# Side-chain swaps in a nanobody against TusB

The target was the sulfurtransferase complex subunit TusB from Halobacteria, with this sequence: MLYLIDEPMADIGLRTAAGDPEAVVVLLQDGVYLTPEIDADLYAVEKDVAVRGVDLPTEIESVSYDAVVELIVENEVKNFA

The starting binder was a nanobody (VHH): QVQLQESGGGLVQPGGSLRLSCAASGRTSSIDFFSWFRQAPGKEREFVAVAFWPDGSLFYADSVQGRFTVSRDDAKNTVYLQMNSLKPEDTAVYYCAIWFRTEDFYFKPYWGQGTQVTVSA

Backbone model:
């Protein structure tokens, strides 16, 4: 399942994603400041990272918003943003 | 049942303008996320614009940046795509896709049927 995560609901969002062995997490907006310690595929939105000057850890991959839109269209989604 | 009413498509000359509308009815919830897509004959569907509500984050495909503008009317639960400086390459069926967040955080999609935009001399 795809999980959209911003900082305000990140606690609930990341706990929910941690229960999903097939979780794909997209950090967006202020969520790009987070470094989740869960066993999931982790992505951060490139524009949000750049605007905030965040240095992403190597385990978090940068993605464009148009790639995120395609993921939203093609998957089941929970939105914690 | 949620229903989408797309409108505003048509035939226009190069350099012209159109405004597409996507109105959601049958729901009282505000739209959380929407996107405009387009598909030309024989091509893959491509992204045009996306907006997240309520923070108003707006993103455009490079091919339309500076020419297209998204906007909303929250009272009418309606989203718009203003298309200026239209080119023959903009000829496509334009689709609205709208998402609502449920109480258990599922993001439920709803798709319009599309509206034809044709840009030709």
């Amino acid at each position: 399942m795809l999980y959209l995560i911003d900082e305000p609901m990140a606690d609930i969002g990341l706990r929910t994603a941690a229960g999903d062995p097939e979780a794909v997490v997209v950090l967006l907006q202020d969520g790009v400041y987070l470094t989740p310690e869960i066993d999931a595929d982790l992505y951060a939105v490139e524009k949000d990272v750049a605007v905030r000057g965040v240095d992403l850890p190597t385990e978090i991959e940068s993605v464009s918003y148009d790639a995120v839109v395609e993921l939203i269209v093609e998957n089941e989604v929970k939105n914690f943003a | 049942q949620v229903q989408l009413q797309e409108s505003g498509g048509g035939l226009v000359q190069p350099g012209g303008s159109l405004r597409l509308s996507c109105a959601a009815s049958g729901r009282t919830s505000s739209i959380d996320f929407f996107s405009w897509f387009r598909q030309a004959p024989g091509k893959e569907r491509e992204f045009v614009a996306v907006a997240f509500w309520p923070d108003g984050s707006l993103f455009y495909a490079d091919s339309v940046q500076g020419r297209f503008t998204v906007s909303r009317d929250d009272a009418k639960n309606t989203v718009y795509l203003q298309m200026n400086s239209l080119k023959p390459e903009d000829t496509a069926v334009y689709y609205c896709a709208i998402w609502f967040r449920t109480e258990d955080f599922y993001f439920k999609p709803y798709w319009g049927q599309g509206t034809q935009v044709t840009v030709s001399a």

The site spanned a helical stretch of TusB from Tyr65 to Val73, the strand from Val77 to Asn79, and the adjoining Phe80 and Ala81, together with a few residues nearer the N-terminus. The nanobody's framework, CDR1 and CDR2 lay mainly against the helix, while CDR3 reached from the helix along the strand. Residues are numbered sequentially along each chain, not by an antibody scheme.

Every structure and every effect on binding described here was computed, and none was measured. Each mutant was compared with the working design, the best sequence up to that point.

## The CDR3 strand and the aromatic residues around it

The first mutant combined F59Y and F107Y. In CDR2, Phe59 had rested against the target's Lys47 and Tyr65. In CDR3, Phe107 had packed against the target's Leu4, Ile72, Val77 and Asn79, with a main-chain hydrogen bond to Val77. Predicted affinity decreased sharply, and the starting sequence remained the working design. The mutant had no reliable docked position, and either added hydroxyl could have been responsible.

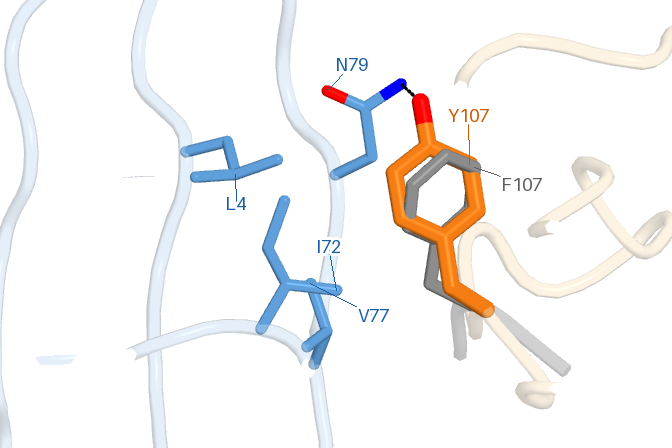
F107Y beside the target's Leu4, Ile72, Val77 and Asn79, with the old side chain in gray, the new one in orange and target residues in blue. In every panel, a dashed line is a polar contact in that particular model; the description keeps to bonds found in a majority of the models.

F107Y was then made alone, changing only the ring that lay among those largely aliphatic target residues. The modelled interaction got weaker, though less so than with the pair, and the swap was dropped. Again the binding geometry was uncertain. A hydroxyl in nonpolar surroundings gives up water without gaining a partner, and it also lengthens the side chain, so either cost may have applied. The milder loss suggested that F59Y had done additional harm.

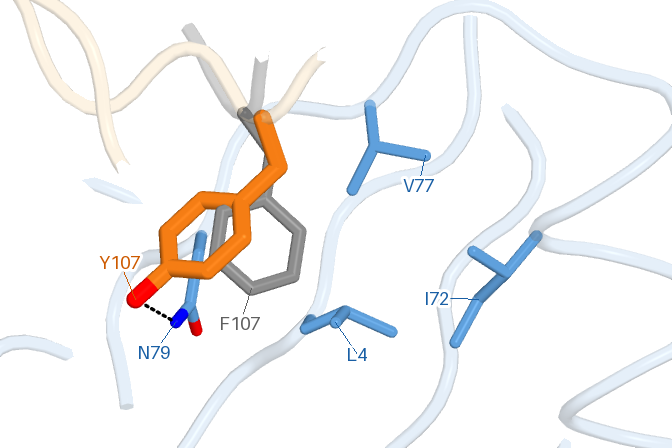
The single swap F107Y, with Leu4, Ile72, Val77 and Asn79 of the target.

F107D replaced the same ring, which had touched the target's Leu4, Ile72 and Val77, with a short carboxylate. This mutant was expected to be a much weaker binder and was discarded. No dependable complex emerged. Burying a charge is generally costlier than burying a hydroxyl, and the two single swaps together suggested that this position needed a nonpolar side chain.

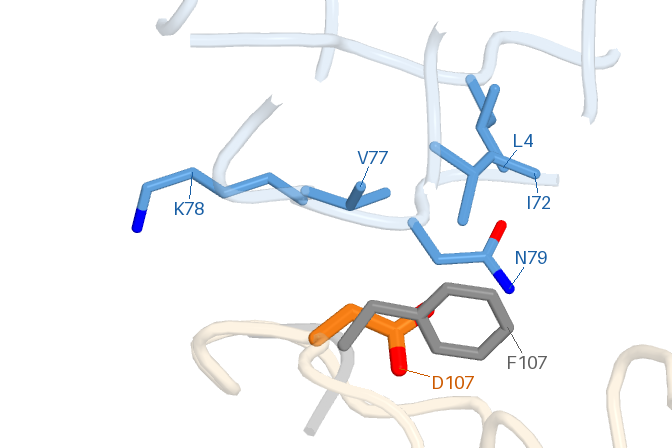
F107D near the target's Leu4, Ile72, Val77, Lys78 and Asn79.

The next mutant carried F33M and F105D. Phe33 of CDR1 had touched the target's Ile72, while Phe105 of CDR3 had lain against its Phe80 and shared a main-chain hydrogen bond with its Asn79. The pair was predicted to destabilize the complex severely, and neither swap was kept. The nanobody could not be placed with confidence. Removing two rings probably cost packing, but their shares could not be separated.

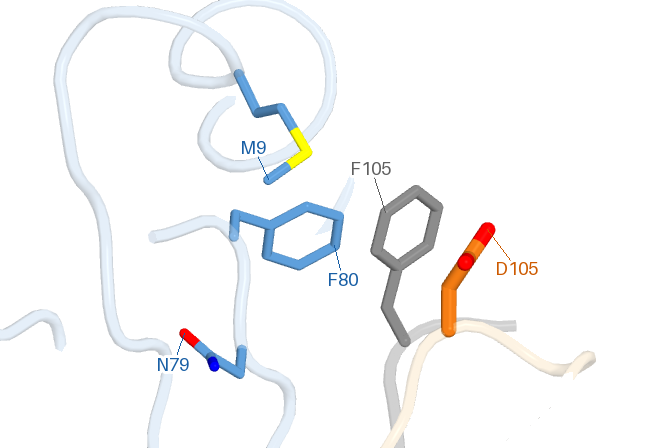
F105D, laid onto the earlier design's pose, with the target's Met9, Asn79 and Phe80.

F105K put a flexible, positively charged side chain where the ring had met the target's Phe80. Predicted affinity fell steeply, leaving the working design unchanged. There was no trustworthy pose to inspect. Lysine can form the same main-chain hydrogen bond as phenylalanine, so the likely problem was the exchange of a flat nonpolar surface for a charge.

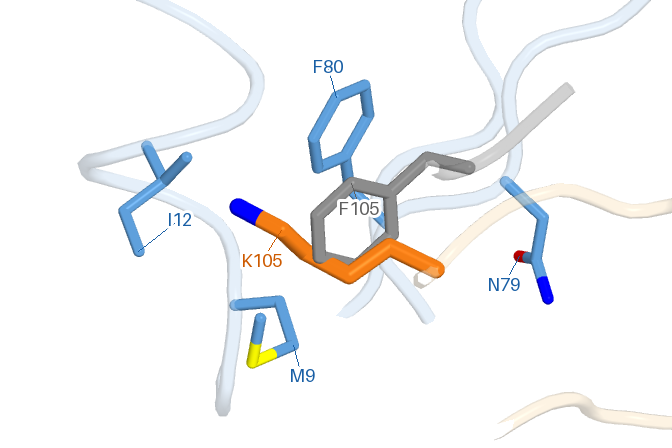
F105K among the target's Met9, Ile12, Asn79 and Phe80.

In CDR2, F52P replaced a ring that had packed against the target's Tyr65. The modelled interaction became far weaker, and the mutant was set aside. Its placement on TusB was unresolved. Proline offers little reach, lacks an amide hydrogen and restricts the backbone, so it may have both removed the contact and distorted the loop.

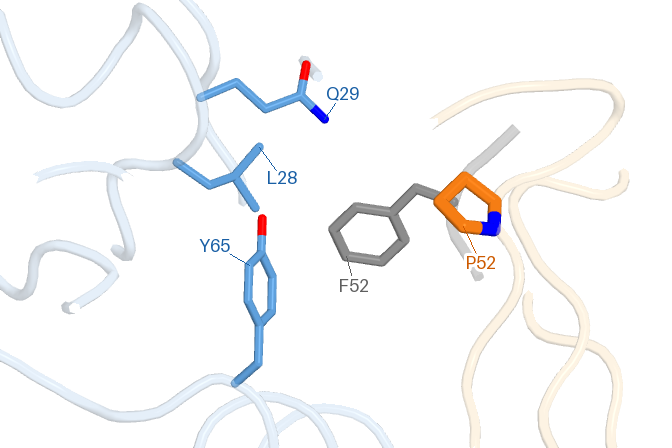
F52P, laid onto the earlier design's pose, near the target's Leu28, Gln29 and Tyr65.

W99H was paired with F105D. Trp99 of CDR3 had covered the target's Ile72 and Val73, and Phe105 had adjoined its Asn79 and Phe80. The mutant was expected to be a weaker binder and was not retained. With no well-defined complex, the reason could only be inferred: both swaps put smaller, more polar groups against hydrophobic surface. Neither was tested alone.

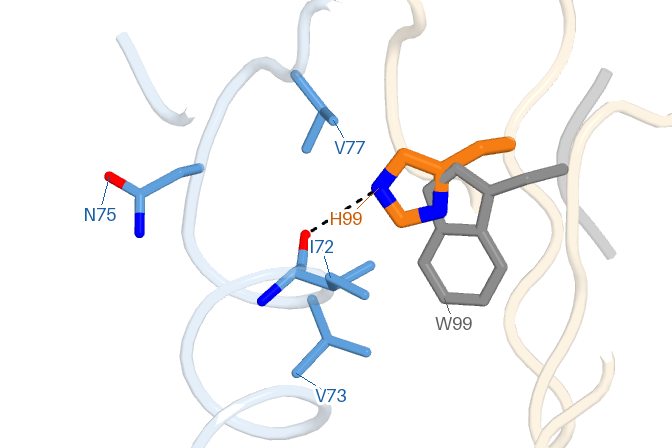
W99H opposite the target's Ile72, Val73, Asn75 and Val77.

Another CDR3 mutant joined R101N with F105L. Arg101 had packed against the target's Met9 and Asn79 and hydrogen-bonded to the backbone of its Asn79 and Ala81, while Phe105 had supplied the contact with its Phe80. Predicted affinity decreased greatly, and both swaps were abandoned. No convincing pose was obtained. Asparagine lacks arginine's reach and leucine lacks an aromatic face, so both may have contributed.

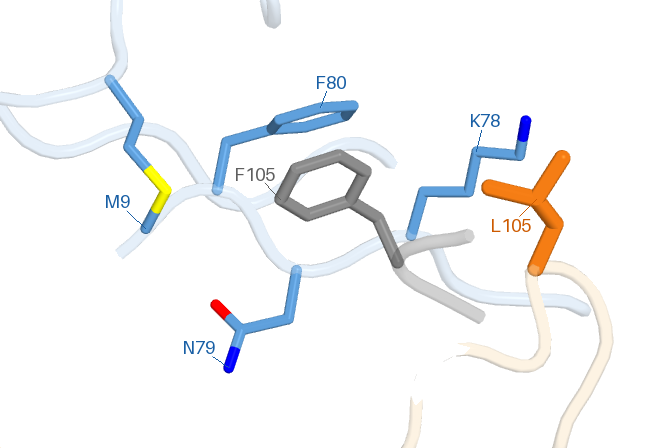
F105L, laid onto the earlier design's pose, with the target's Met9, Lys78, Asn79 and Phe80.

## The surfaces around the target's Ile72 and Phe80

F52W enlarged the CDR2 ring that had rested on the target's Tyr65. Predicted affinity was essentially unchanged, so Phe52 stayed. Trp52 kept that contact and also reached the target's Leu28 and Ile72. The position evidently had room for a larger aromatic group, but touching more residues did not by itself improve the prediction.

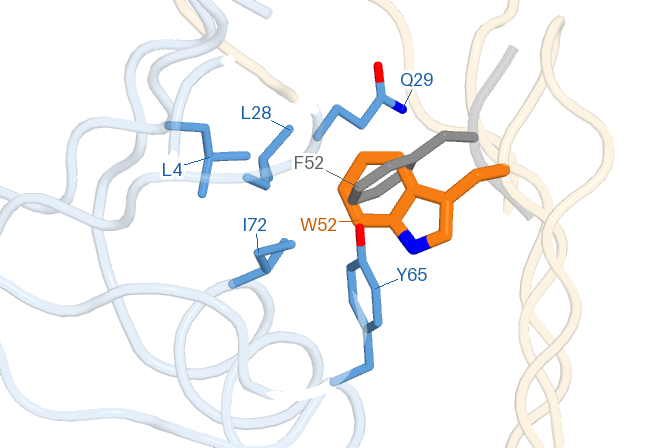
F52W with the target's Leu4, Leu28, Gln29, Tyr65 and Ile72.

F105Y and F107L were introduced together. Phe105 had lain on the target's Phe80, and Phe107 on its Leu4, Ile72, Val77 and Asn79. The modelled interaction got stronger, and this mutant became the working design. Tyr105 retained Phe80 and added the target's Met9 and Ile12. Leu107 lost Leu4 but kept the other contacts, and both main-chain hydrogen bonds survived. The gain could not be assigned to either swap, but the pair fitted the earlier inferences: position 105 remained aromatic and position 107 nonpolar.

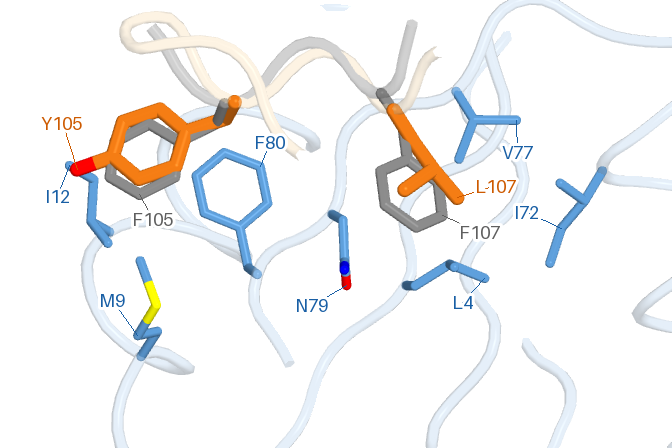
F105Y and F107L against the target's Leu4, Met9, Ile12, Ile72, Val77, Asn79 and Phe80.

F33I exchanged the CDR1 ring that had touched the target's Ile72 for a branched aliphatic group. The swap was predicted to stabilize the complex and was carried forward. Ile33 only grazed the target's Leu4 and Ile72, but the nanobody's Phe52 now packed against Ile72. Elsewhere, Arg101 lost its hydrogen bond to the target's Ala81, Tyr105 lost contact with its Met9, and Tyr106 with its Glu76. The smaller residue may have let Phe52 settle against the helix, although these mixed changes did not fully explain the gain.

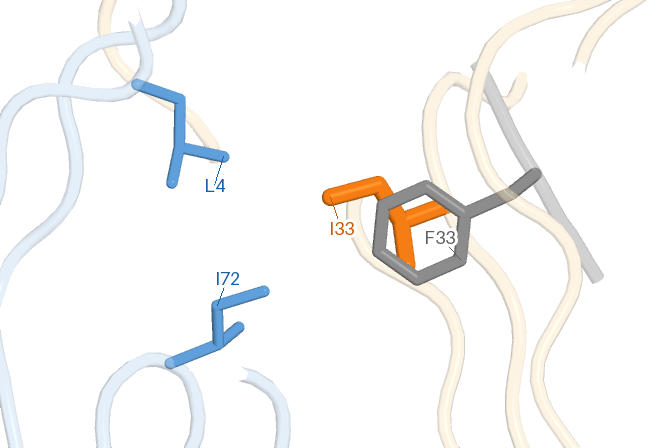
F33I beside the target's Leu4 and Ile72.

Y105L replaced the ring that now touched the target's Ile12 and Phe80. Predicted affinity decreased, and Tyr105 was retained. Leu105 preserved the main-chain bond to the target's Asn79 and the contact with Phe80, but no longer reached Ile12. Hydrophobicity alone therefore seemed insufficient here, and the length and flat face of an aromatic side chain probably mattered too.

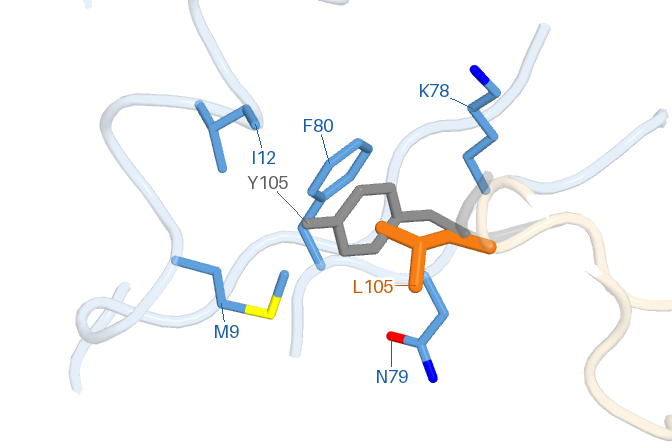
Y105L with the target's Met9, Ile12, Lys78, Asn79 and Phe80.

## CDR2 and the rim of the site

W53V shrank a CDR2 residue that had only brushed the target's Asn79 and Ala81. The mutant was expected to be a stronger binder and took over as the working design. Val53 made no persistent contact with TusB, so new packing could not account for the result. The bulky indole may have hindered the fit of neighbouring residues while contributing little itself.

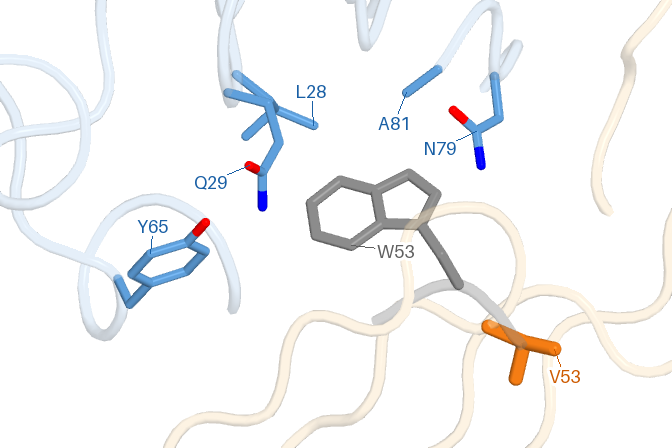
W53V near the target's Leu28, Gln29, Tyr65, Asn79 and Ala81.

L58T altered a CDR2 residue with no lasting target contact. The modelled interaction stayed about as strong, and the swap was not adopted. Thr58 likewise stood clear of TusB, which probably explained the tolerance. A salt bridge appeared elsewhere, between the nanobody's Asp104 and the target's Lys78, without an evident benefit.

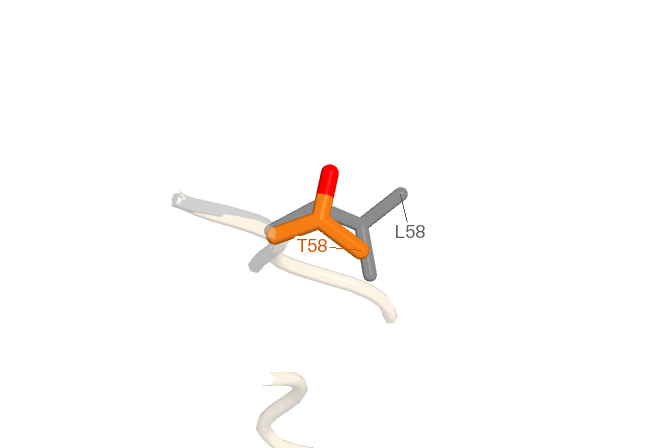
L58T, with no target residue close enough to be drawn.

S57T added a methyl group to a CDR2 serine that had hydrogen-bonded to the target's Gln29. Predicted affinity hardly moved, and the working design kept its serine. Thr57 preserved the bond and packed against the target's Tyr65, while the nanobody's Phe59 gained contact with the target's Asp66. The shared hydroxyl probably made the two residues nearly interchangeable.

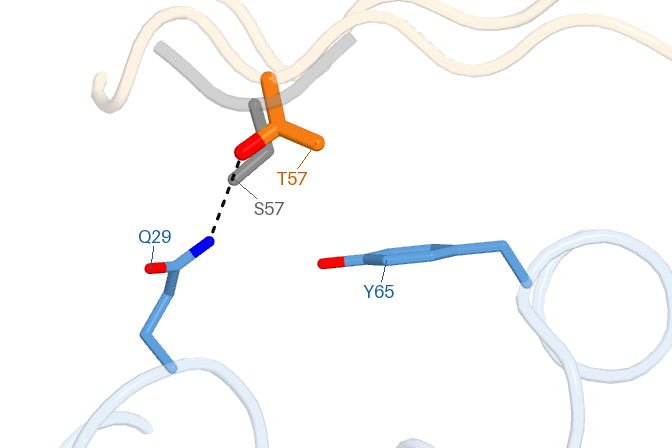
S57T with the target's Gln29 and Tyr65.

S57T was then combined with T102E. Ser57 had bonded to the target's Gln29, whereas Thr102 of CDR3 had made no steady contact. Predicted affinity increased, and both swaps entered the working design. Thr57 and Phe59 behaved as in the previous mutant, the nanobody's Asp104 paired with the target's Lys78, and Glu102 had no consistent partner. Since S57T alone had been neutral, the comparison pointed to T102E, at least alongside Thr57. An effect on loop shape or electrostatics was possible, but the contacts gave no clear explanation, as the same salt bridge had accompanied the neutral L58T.

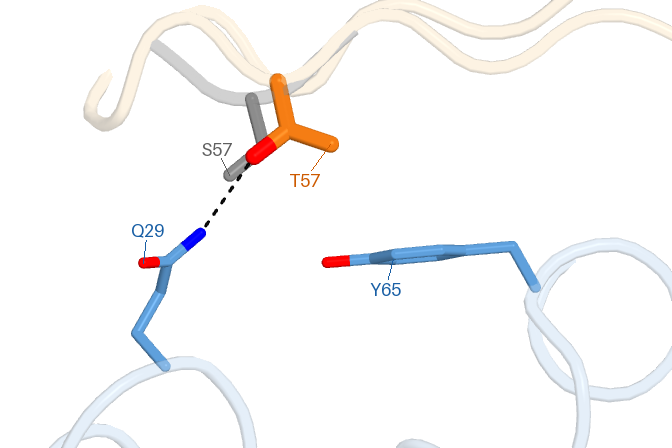
S57T, made here together with T102E, beside the target's Gln29 and Tyr65.

F52M and F59L replaced two CDR2 rings at once. Phe52 had packed against the target's Tyr65 and Ile72, and Phe59 against its Tyr65 and Asp66. The pair was predicted to destabilize the complex, so both phenylalanines stayed. Met52 and Leu59 each kept only the Tyr65 contact. The rings had probably covered the helix more broadly, though the loss could not be divided between the swaps.

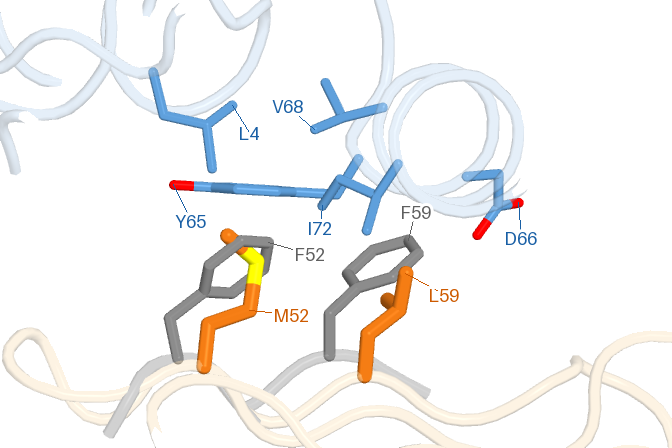
F52M and F59L against the target's Leu4, Tyr65, Asp66, Val68 and Ile72.

D55E lengthened a CDR2 carboxylate that had packed against the target's Gln29 and hydrogen-bonded to it. The mutant was expected to bind about equally well, and Asp55 was kept. Glu55 made only glancing contact with the target's Leu28, Gln29 and Ala81. The hydrogen bond it gave up was probably worth little, as is common where water competes for polar groups.

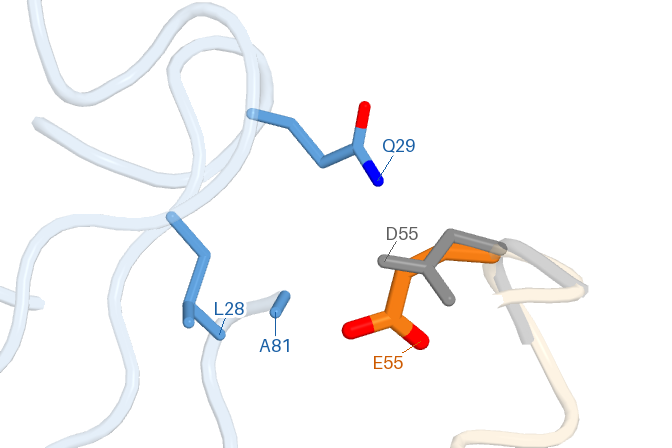
D55E near the target's Leu28, Gln29 and Ala81.

## The whole interface

The best design carried F33I, W53V, S57T, T102E, F105Y and F107L. It was predicted to bind far more strongly than the starting nanobody, with a confidently modelled interface.

Its sequence was: QVQLQESGGGLVQPGGSLRLSCAASGRTSSIDIFSWFRQAPGKEREFVAVAFVPDGTLFYADSVQGRFTVSRDDAKNTVYLQMNSLKPEDTAVYYCAIWFREEDYYLKPYWGQGTQVTVSA

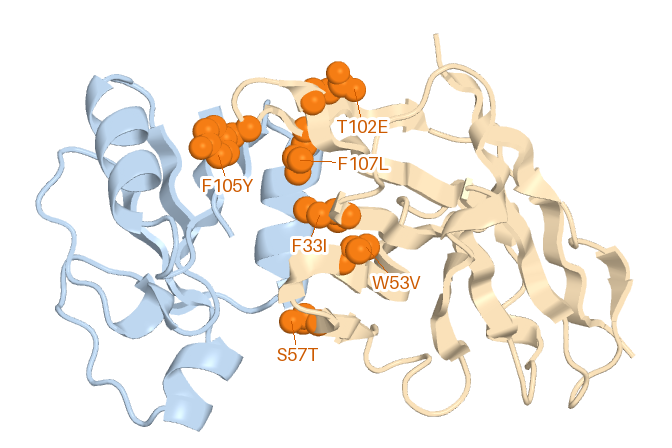
The final complex, with TusB in pale blue, the nanobody in pale orange and the side chains that differ from the start as orange spheres.

## What TusB wants from a binder

The predictions favored broad nonpolar coverage of the target's helix. The nanobody's Phe52 and Phe59 flanked the target's Tyr65, and Trp99 covered its Ile72 and Val73. Phe37, Phe47, Val50 and Trp111 of the nanobody completed the packing around the target's Val69 and Val73, although these four were never varied.

Along the target's strand, the predictions favored main-chain hydrogen bonds to Val77 and Asn79, supported by suitable side chains. Binder position 105 did best with an aromatic ring, with tyrosine reaching the target's Ile12 and Phe80. Position 107 suited a nonpolar residue such as leucine or phenylalanine.

Less bulk was favored at binder positions 33 and 53, where isoleucine and valine served, and glutamate at 102 helped alongside Thr57. Conservative swaps facing the target's Gln29 mattered little. The predictions argued against charge at binder positions 105 and 107, a hydroxyl at 107, proline at 52, and removing the rings at 52 and 59 together.